The target is HapK, a REDY-like protein from Sphingomonadaceae. The site lies across a helix, the loops beyond it and a neighbouring strand, and it presents arginines, hydrophobic side chains and backbone groups available for hydrogen bonding. The binder is an 83-residue minibinder. All structures and binding effects described here are computed predictions, and none has been measured.

Target sequence: MARFHIVFNTAAKPGRGEEYSEWCRVQHFPDIMRVPGLVSAKRFKVMGKGGEDQDRFVAILEVECDDPRDVMREIGRRNGTPEMPGSDCYDPASVTVTFTELEGEWNAAA

Starting binder sequence: MKYIISFEDVGEEEREAKSRDEAIAIGHGVLVAKLVDEEIITKDEAAALELQSFVKGENIEAVVVRDPKSGVAWAMLVEEVEE

Backbone model:
């Protein structure tokens, strides 16, 4: 097993950023965390240059597994089922996915 | 254009296709042939399978192949290969 991050960049449909964030908080990310291999998940709101809301979000799923694509496929298998109800609040065409392997980690001293 | 098509059991294939839709069709055919050959489904069940994308992104499409009667599903990823 190795440590990976699956990085998503997504956009809410216009004007639906808060709806997307609430659905993620209450429903989607709790369901994702039940997927085998998930270690942690962090979700970030993309900041505009003038501080403006971009309705774009980055999600970083930390997984421990043999192949992070297996985790991605399992999320897909569950998506839209009672285990992981879907939502129409985001733009599927906006999605990019990057699979990364942990190469190093540094922590600030306490 | 080249695509990497990968399946639940860590198998992957690199295929040339004219479009992502063609790559998905190729991957669907490979998956179905394996399922029928291993007697996991019948040919009639294979003809009834439904495809739905759950990620339709810029660089990847993730597709679920589902038997509407049983609810059993298989997932594949189709990724564009960049230079």
């Amino acid at each position: 097993m190795a440590r990976f991050h699956i990085v998503f960049n997504t956009a809410a449909k216009p004007g639906r950023g808060e709806e997307y964030s609430e659905w993620c908080r209450v429903q989607h990310f709790p369901d994702i965390m039940r997927v085998p291999g998930l270690v942690s998940a962090k979700r970030f709101k993309v900041m505009g240059k003038g501080g403006e809301d971009q309705d774009r979000f980055v999600a970083i799923l930390e997984v421990e597994c043999d192949d992070p694509r297996d985790v991605m496929r399992e999320i897909g298998r569950r998506n839209g089922t009672p285990e992981m109800p879907g939502s129409d609040c985001y733009d599927p065409a906006s999605v990019t996915v990057t699979f990364t392997e942990l190469e190093g980690e540094w922590n600030a001293a306490a | 254009m080249k695509y990497i098509i990968s399946f639940e059991d860590v198998g992957e294939e690199e295929r040339e296709a004219k479009s992502r839709d063609e790559a998905i069709a190729i991957g669907h055919g490979v998956l179905v042939a394996k399922l029928v050959d291993e007697e996991i489904i019948t040919k009639d069940e294979a003809a009834a399978l439904e495809l739905q994308s759950f990620v339709k992104g810029e660089n990847i499409e993730a597709v679920v192949v589902r038997d509407p009667k049983s609810g059993v599903a298989w997932a594949m990823l189709v990724e564009e290969v960049e230079e």

The starting binder lays its strands over the target helix that carries Arg69, Met72, Arg73 and Arg77, while binder loop residues 58 to 60 run along target residues 95 to 99. Each design is made from the current lead and compared with it. Mutations are always in the binder.

## Design 1: Glu8Asp, Gln52His

Binder Glu8, in a loop, forms a salt bridge with target Arg77, while strand residue Gln52 has no lasting target contact. The complex bearing Glu8Asp and Gln52His is likely tighter than the starting one. Asp8 keeps the salt bridge, and His52 stays out of the interface. A shorter acid may hold the arginine with less flexibility, but neither mutation is tested alone. Both are carried forward.

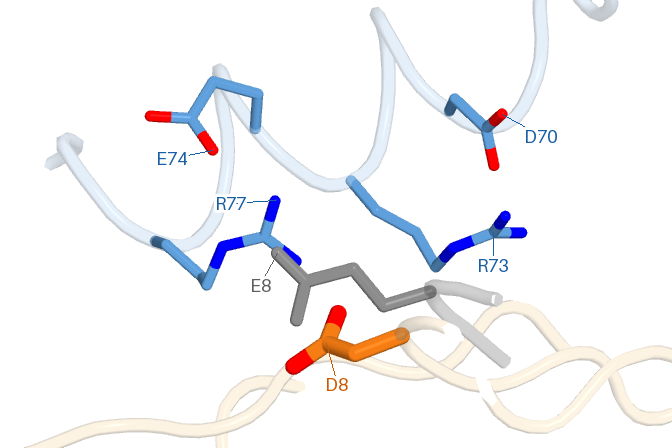
Glu8Asp is shown near target Asp70, Arg73, Glu74 and Arg77, with the old side chain gray, the new one orange and target residues blue. These views use one predicted model apiece and draw its polar contacts as dashes; the text goes by what most predictions agree on, which may be fewer bonds.

## Design 2: Asp8Asn, Glu58Asp, Asn59Arg

Binder Asp8 pairs with target Arg77. Glu58 rests on target Thr96 and makes a backbone hydrogen bond with target Val95, and Asn59 bonds to the backbone of target Val97. Introducing Asp8Asn, Glu58Asp and Asn59Arg is predicted to lower binding sharply. No reliable binding arrangement emerges. Neutralising the acid and disturbing the loop could each contribute, and the lead is unchanged.

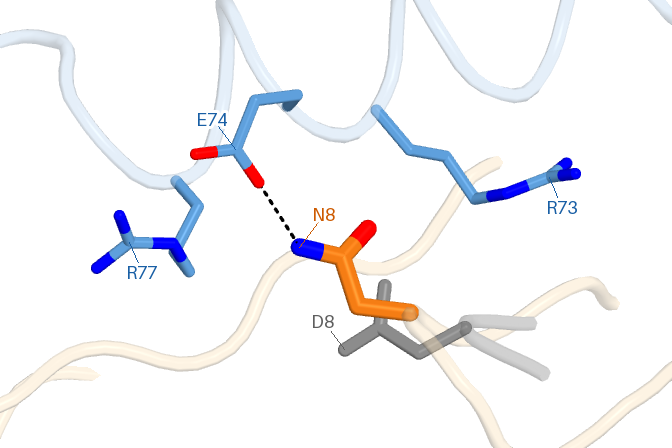
Asp8Asn is shown with target Arg73, Glu74 and Arg77.

## Design 3: Ala73Gly

Binder Ala73, on the fifth strand, only grazes target Arg77. With Ala73Gly, predicted affinity holds steady. The glancing contact remains, although binder Phe7 loses its backbone hydrogen bond to target Arg73 and binder Val64 leaves target Gly76. The methyl group appears to matter little, and the mutation is not kept.

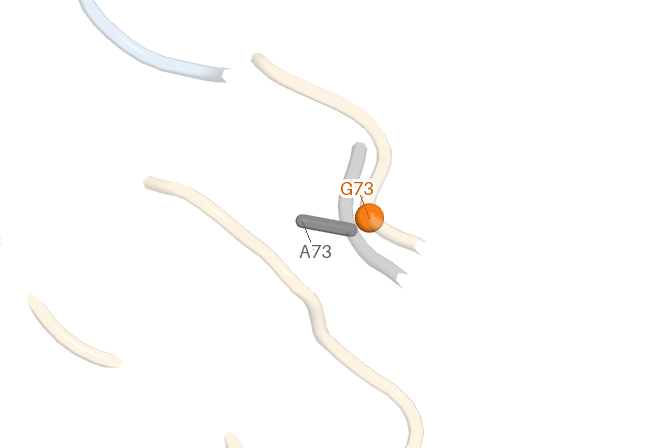
Ala73Gly is shown, with no target residue near enough to draw.

## Design 4: Arg66His, Leu77Glu

Binder Arg66 brushes target Gly76, Arg77, Asn79 and Thr81, while binder Leu77 sits against target Arg69, Met72 and Arg73. Introduced together, Arg66His and Leu77Glu are a major setback for predicted binding. The binder can no longer be placed with confidence. Glutamate might seem suited to nearby arginines, but their stems and the methionine form a greasy surface where burying a charge is probably costly. Arg66His may also contribute, and both are dropped.

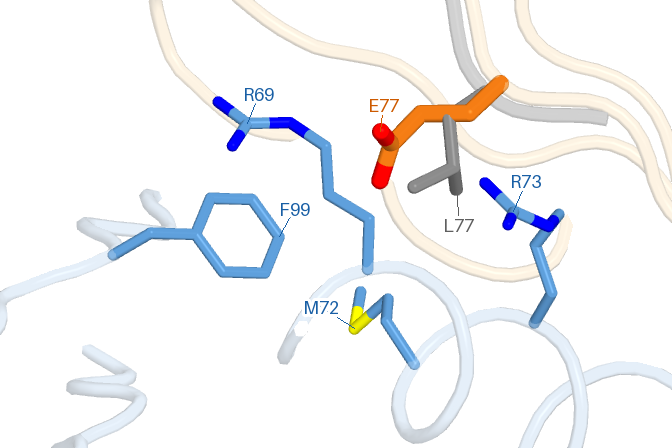
Leu77Glu is laid onto the earlier design's pose, beside target Arg69, Met72, Arg73 and Phe99.

## Design 5: Val55Ile, Val63Ala, Val65Phe

Binder Val55 contacts target Met72 and Val95, whereas Val63 and Val65, on the next strand, have no persistent target partner. The interface after Val55Ile, Val63Ala and Val65Phe is plausibly more stable in the model. Ile55 retains only target Val95, and the other two remain outside the interface. The contacts do not explain the gain, which might come from packing within the binder. All three join the lead.

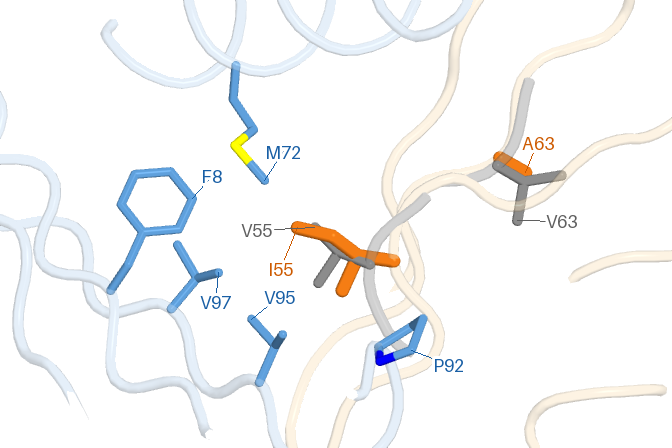
Val55Ile and Val63Ala are shown with target Phe8, Met72, Pro92, Val95 and Val97.

## Design 6: Ala75Glu, Leu77Val

Binder Ala75 lies on target Arg73, and binder Leu77 covers target Arg69, Met72 and Arg73. The complex bearing Ala75Glu and Leu77Val is likely far looser than with the current lead. Its geometry is left uncertain. A large charged group may not fit where alanine sat, and valine may be too short to cover the patch. Neither is retained.

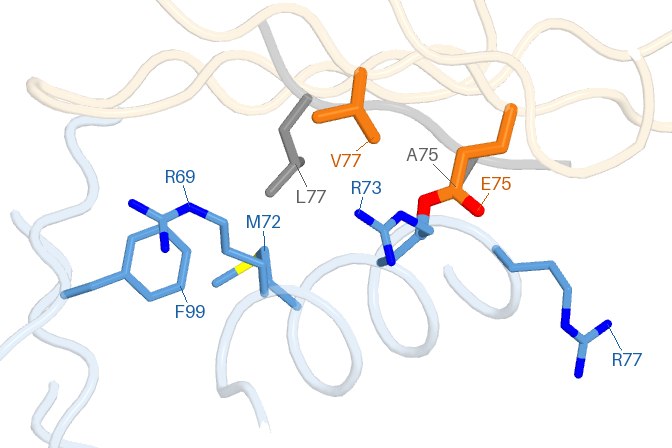
Leu77Val and Ala75Glu are shown with target Arg69, Met72, Arg73, Arg77 and Phe99.

## Design 7: Arg20Gln

Arg20 lies in the binder's first helix, without a regular target contact. Introducing Arg20Gln is expected to leave binding intact. Gln20 is equally uninvolved. Elsewhere, binder Phe54 and Lys56 gain backbone hydrogen bonds to target Tyr90 and Pro92, respectively, while Phe54 leaves target Met72 and binder Glu58 releases target Val95 and Thr96. These shifts may offset one another, and the lead stands.

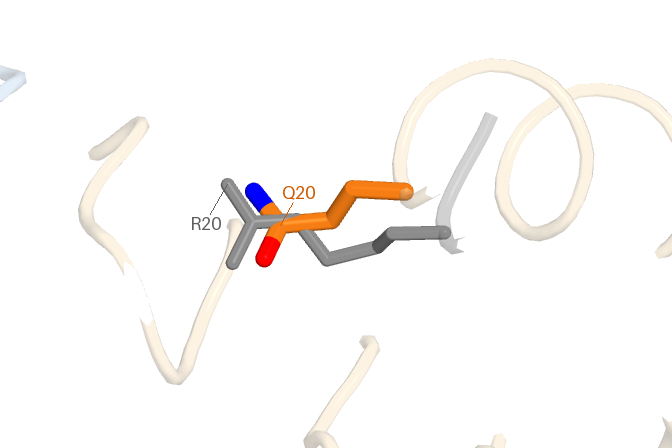
Arg20Gln is shown, with no target residue within drawing range.

## Design 8: Lys56Leu

Binder Lys56, on the third strand, lightly touches target Pro92 and Ala93. With Lys56Leu, predicted affinity falls steeply. Leu56 settles against target Met72, but binder Phe54 loses target Ile75, and binder Glu58 loses target Val95 and Thr96. The new hydrophobic contact seems to pull this segment out of position, so the lysine stays.

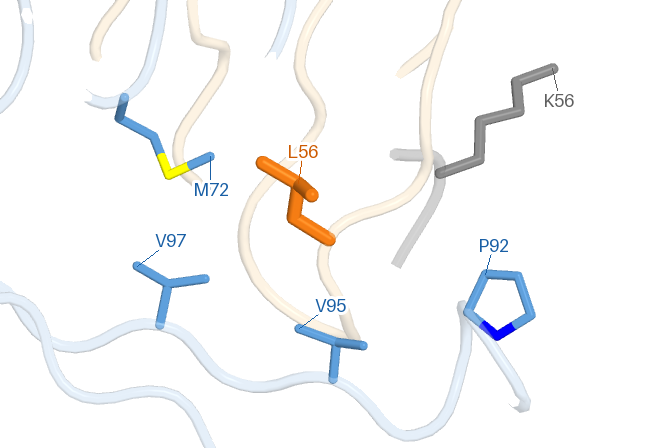
Lys56Leu is shown with the old binder laid onto the new pose, near target Met72, Pro92, Val95 and Val97.

## Design 9: Ile60Val, Ala75Val, Leu77Met

Binder Ile60 spans target Val97 and Phe99, Ala75 meets target Arg73, and Leu77 meets target Arg69, Met72 and Arg73. Together, Ile60Val, Ala75Val and Leu77Met are a setback for predicted binding. Val60 no longer reaches target Phe99, Val75 adds target Gly76 and Arg77, and Met77 trades target Arg69 for Phe99. The added contacts apparently fail to replace the original fit, and the set is discarded.

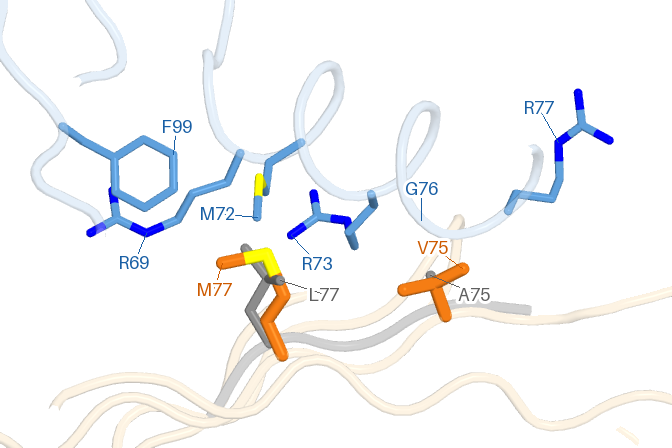
Leu77Met and Ala75Val are shown with target Arg69, Met72, Arg73, Gly76, Arg77 and Phe99.

## Design 10: Ile24Val, Ala62Val

Binder Ile24 is a helix residue outside the interface, and strand residue Ala62 just reaches target Met72. The modelled interface after Ile24Val and Ala62Val is plausibly more stable. Val62 now presses on the methionine, while Val24 gains no partner. Binder Asp8 rests on target Arg73, though it also nears the like charge of target Asp70, and binder Val64 meets target Arg77. Filling space beside Met72 is a reasonable explanation, although Ala62Val is not isolated. Both are adopted.

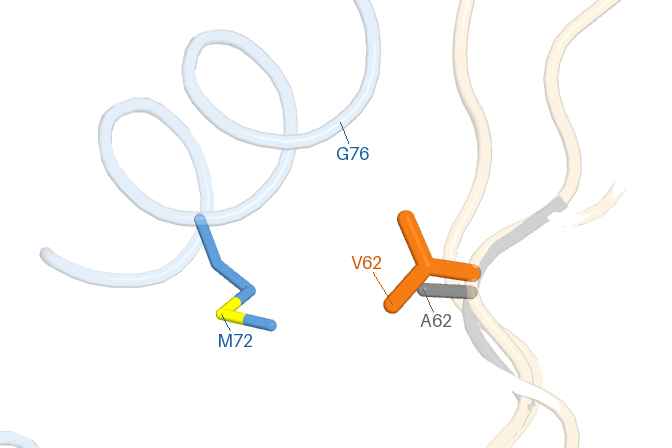
Ala62Val is shown with target Met72 and Gly76.

## Design 11: Phe54Glu, Ile55Leu

Binder Phe54 lies across target Met72, Ile75, Gly76 and Asn79, and Ile55 contacts target Val95. The complex bearing Phe54Glu and Ile55Leu is likely about as tight as with the current lead. Glu54 leaves the interface, and Leu55 only skims target Met72 and Asn79. Among other shifts, binder Glu58 gains a backbone hydrogen bond to target Ala93, and binder Val62 replaces Val64 on target Gly76. Such resettling may compensate for the lost ring. The lead is retained.

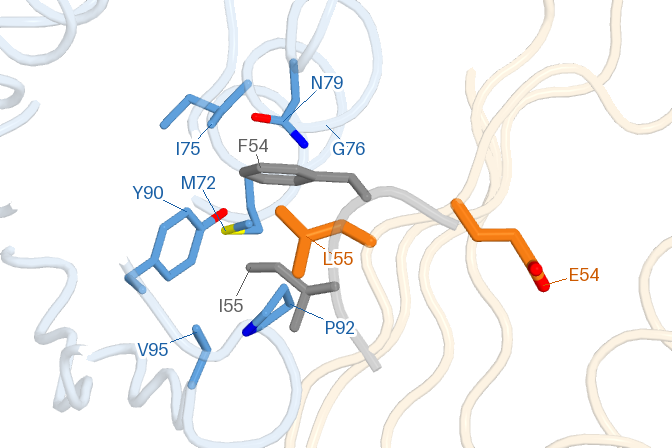
Phe54Glu and Ile55Leu are shown with target Met72, Ile75, Gly76, Asn79, Tyr90, Pro92 and Val95.

## Design 12: Glu58Gln, Trp74Gln

Binder Glu58 rests on target Ser94 and Thr96 and shares a backbone hydrogen bond with target Val95. Binder Trp74 has marginal contact with target Arg77. Introducing Glu58Gln and Trp74Gln is predicted to leave binding much as it was. Gln58 reproduces the glutamate's contacts, suggesting that the charge is dispensable, and Gln74 loses touch with the target. Neither is carried forward.

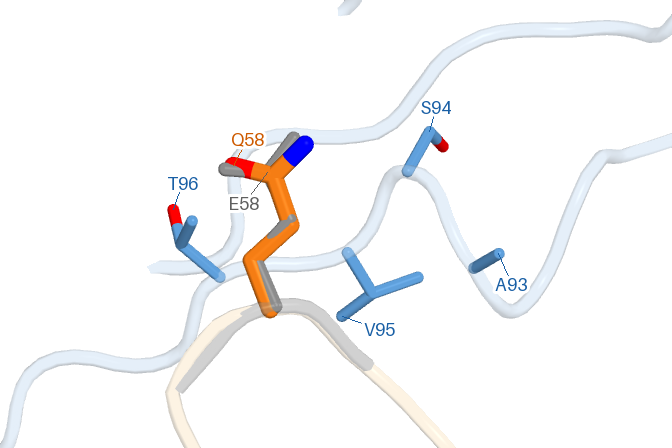
Glu58Gln is shown with target Ala93, Ser94, Val95 and Thr96.

## Design 13: Ala73Tyr

In the current lead, binder Ala73 sits against target Arg77. With Ala73Tyr, computed affinity falls. Tyr73 keeps that contact, but binder Asp8 no longer rests on target Arg73, and binder Phe54 loses target Met72 and Ile75, despite new contacts from binder Ile55 and Glu58. Since glycine is tolerated here, the ring's bulk may be nudging the binder aside. Alanine is kept.

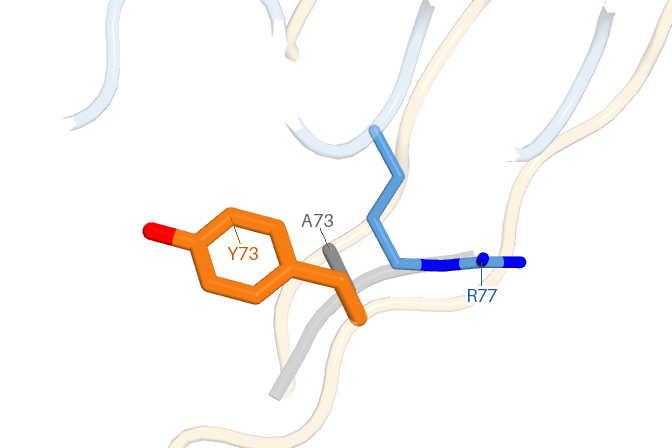
Ala73Tyr is shown with target Arg77.

## Design 14: Met76Phe, Leu77Ile

Binder Met76 grazes target Arg73, and Leu77 occupies the patch formed by target Arg69, Met72 and Arg73. Met76Phe and Leu77Ile together are an improvement for predicted binding. Both new residues keep the same partners. The backbones of binder Ser6 and Phe7 gain hydrogen bonds to target Arg73, while binder Asp8, Phe54 and Val64 each shed some packing. Isoleucine favors strand geometry and may steady this region, though Phe76 could also contribute. The pair enters the lead.

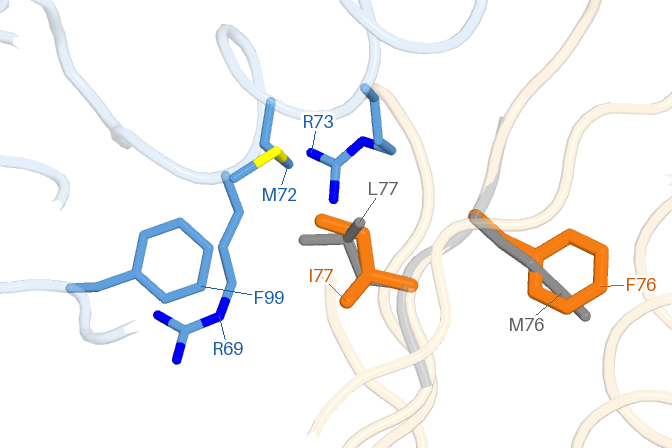
Leu77Ile and Met76Phe are shown with target Arg69, Met72, Arg73 and Phe99.

## Design 15: Asp8Glu, Ile60Thr

Binder Asp8 forms salt bridges with target Arg73 and Arg77, close to target Asp70, and Ile60 covers target Val97 and Phe99. After Asp8Glu and Ile60Thr, the modelled interface is plausibly much less stable. Glu8 bridges only to target Arg77, and Thr60 loses target Phe99. Binder Phe7 gives up its hydrogen bond to target Arg73, and binder Asn59 releases target Thr96 and Val97. Both ends of the interface seem to loosen, and the mutations are dropped.

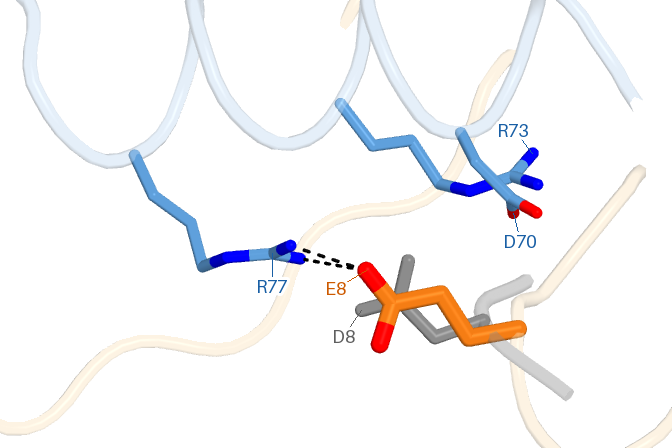
Asp8Glu is shown with target Asp70, Arg73 and Arg77.

## Design 16: Asp67Leu

Binder Asp67, on the fourth strand, has no sustained contact with the target. The complex bearing Asp67Leu is likely tighter than with the current lead. Leu67 also stays clear of the target, so contacts offer no explanation. Leucine generally suits a strand better than aspartate and may stabilise the binder's fold. The mutation is carried forward.

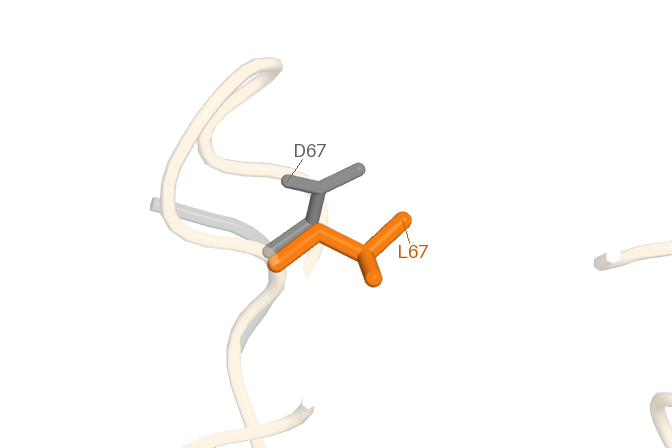
Asp67Leu is shown, with no target residue close enough to include.

## Design 17: Glu58Ala, Ile77Glu

Binder Glu58 holds target Val95 through its backbone and leans on target Thr96, while Ile77 lies on target Arg69, Met72 and Arg73. Introducing Glu58Ala and Ile77Glu is expected to lower binding greatly. No dependable complex is obtained. As in design 4, a charge on the hydrophobic patch is a likely cause, though shortening residue 58 may add to it. The lead is unchanged.

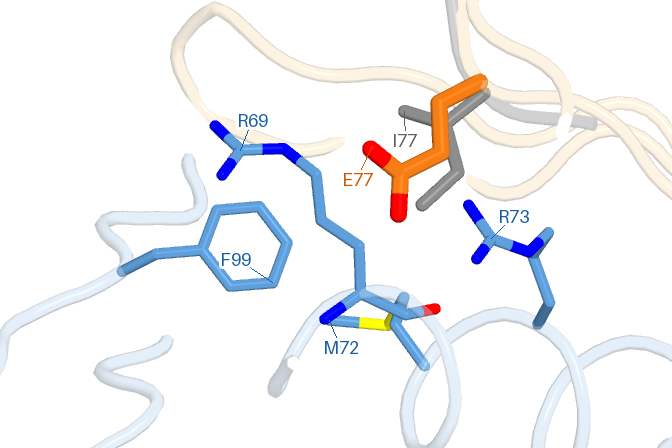
Ile77Glu is laid onto the earlier design's pose, with target Arg69, Met72, Arg73 and Phe99.

## Design 18: Asp8Ile, Ile77Leu, Glu79Asp

Binder Asp8 pairs with target Arg73 and Arg77, Ile77 covers target Arg69, Met72 and Arg73, and Glu79 forms a salt bridge with target Arg69. With Asp8Ile, Ile77Leu and Glu79Asp, predicted affinity falls a long way. The binding mode is unresolved. Leucine serves at position 77 in earlier leads, so removing one acid and shortening another are the likelier causes. None is kept.

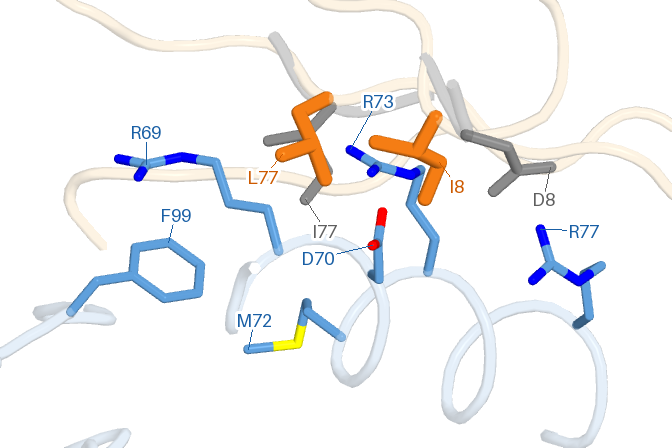
Asp8Ile and Ile77Leu are laid onto the earlier design's pose, near target Arg69, Asp70, Met72, Arg73, Arg77 and Phe99.

## The final design

Design 16 is the best overall, with a confidently modelled interface and far better predicted binding than the start. It carries Glu8Asp, Ile24Val, Gln52His, Val55Ile, Ala62Val, Val63Ala, Val65Phe, Asp67Leu, Met76Phe and Leu77Ile.

Final binder sequence: MKYIISFDDVGEEEREAKSRDEAVAIGHGVLVAKLVDEEIITKDEAAALELHSFIKGENIEVAVFRLPKSGVAWAFIVEEVEE

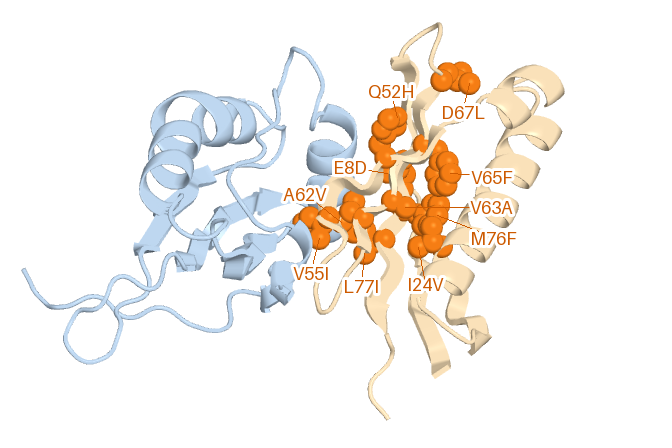
The final complex is shown with the target pale blue, the binder pale orange and side chains that differ from the start as orange spheres.

## What the target wants from a binder

The predictions favor a hydrophobic centre with acids at its edges. Binder position 77 suits isoleucine or leucine against target Arg69, Met72 and Arg73, with Val62 also on the methionine and small residues at binder positions 73 and 75. Binder Asp8 pairs with target Arg73 and Arg77, supported by hydrogen bonds from binder Ser6 and Phe7 to target Arg73, and binder Glu79 pairs with target Arg69.

Along the target strand, the predictions favor backbone pairing from binder position 58, where glutamate or glutamine serves, a hydrogen bond from binder Asn59, and an isoleucine at binder position 60 that reaches target Phe99. Binder Phe54 makes broad contact but appears replaceable, and residues outside the interface, such as binder Leu67, can still help.

Leucine at binder position 56 and tyrosine at 73 each weaken predicted binding on their own. Glutamate at 75 or 77, loss of the acid at 8 and a smaller residue at 60 also look worth avoiding, although each is seen only alongside other mutations.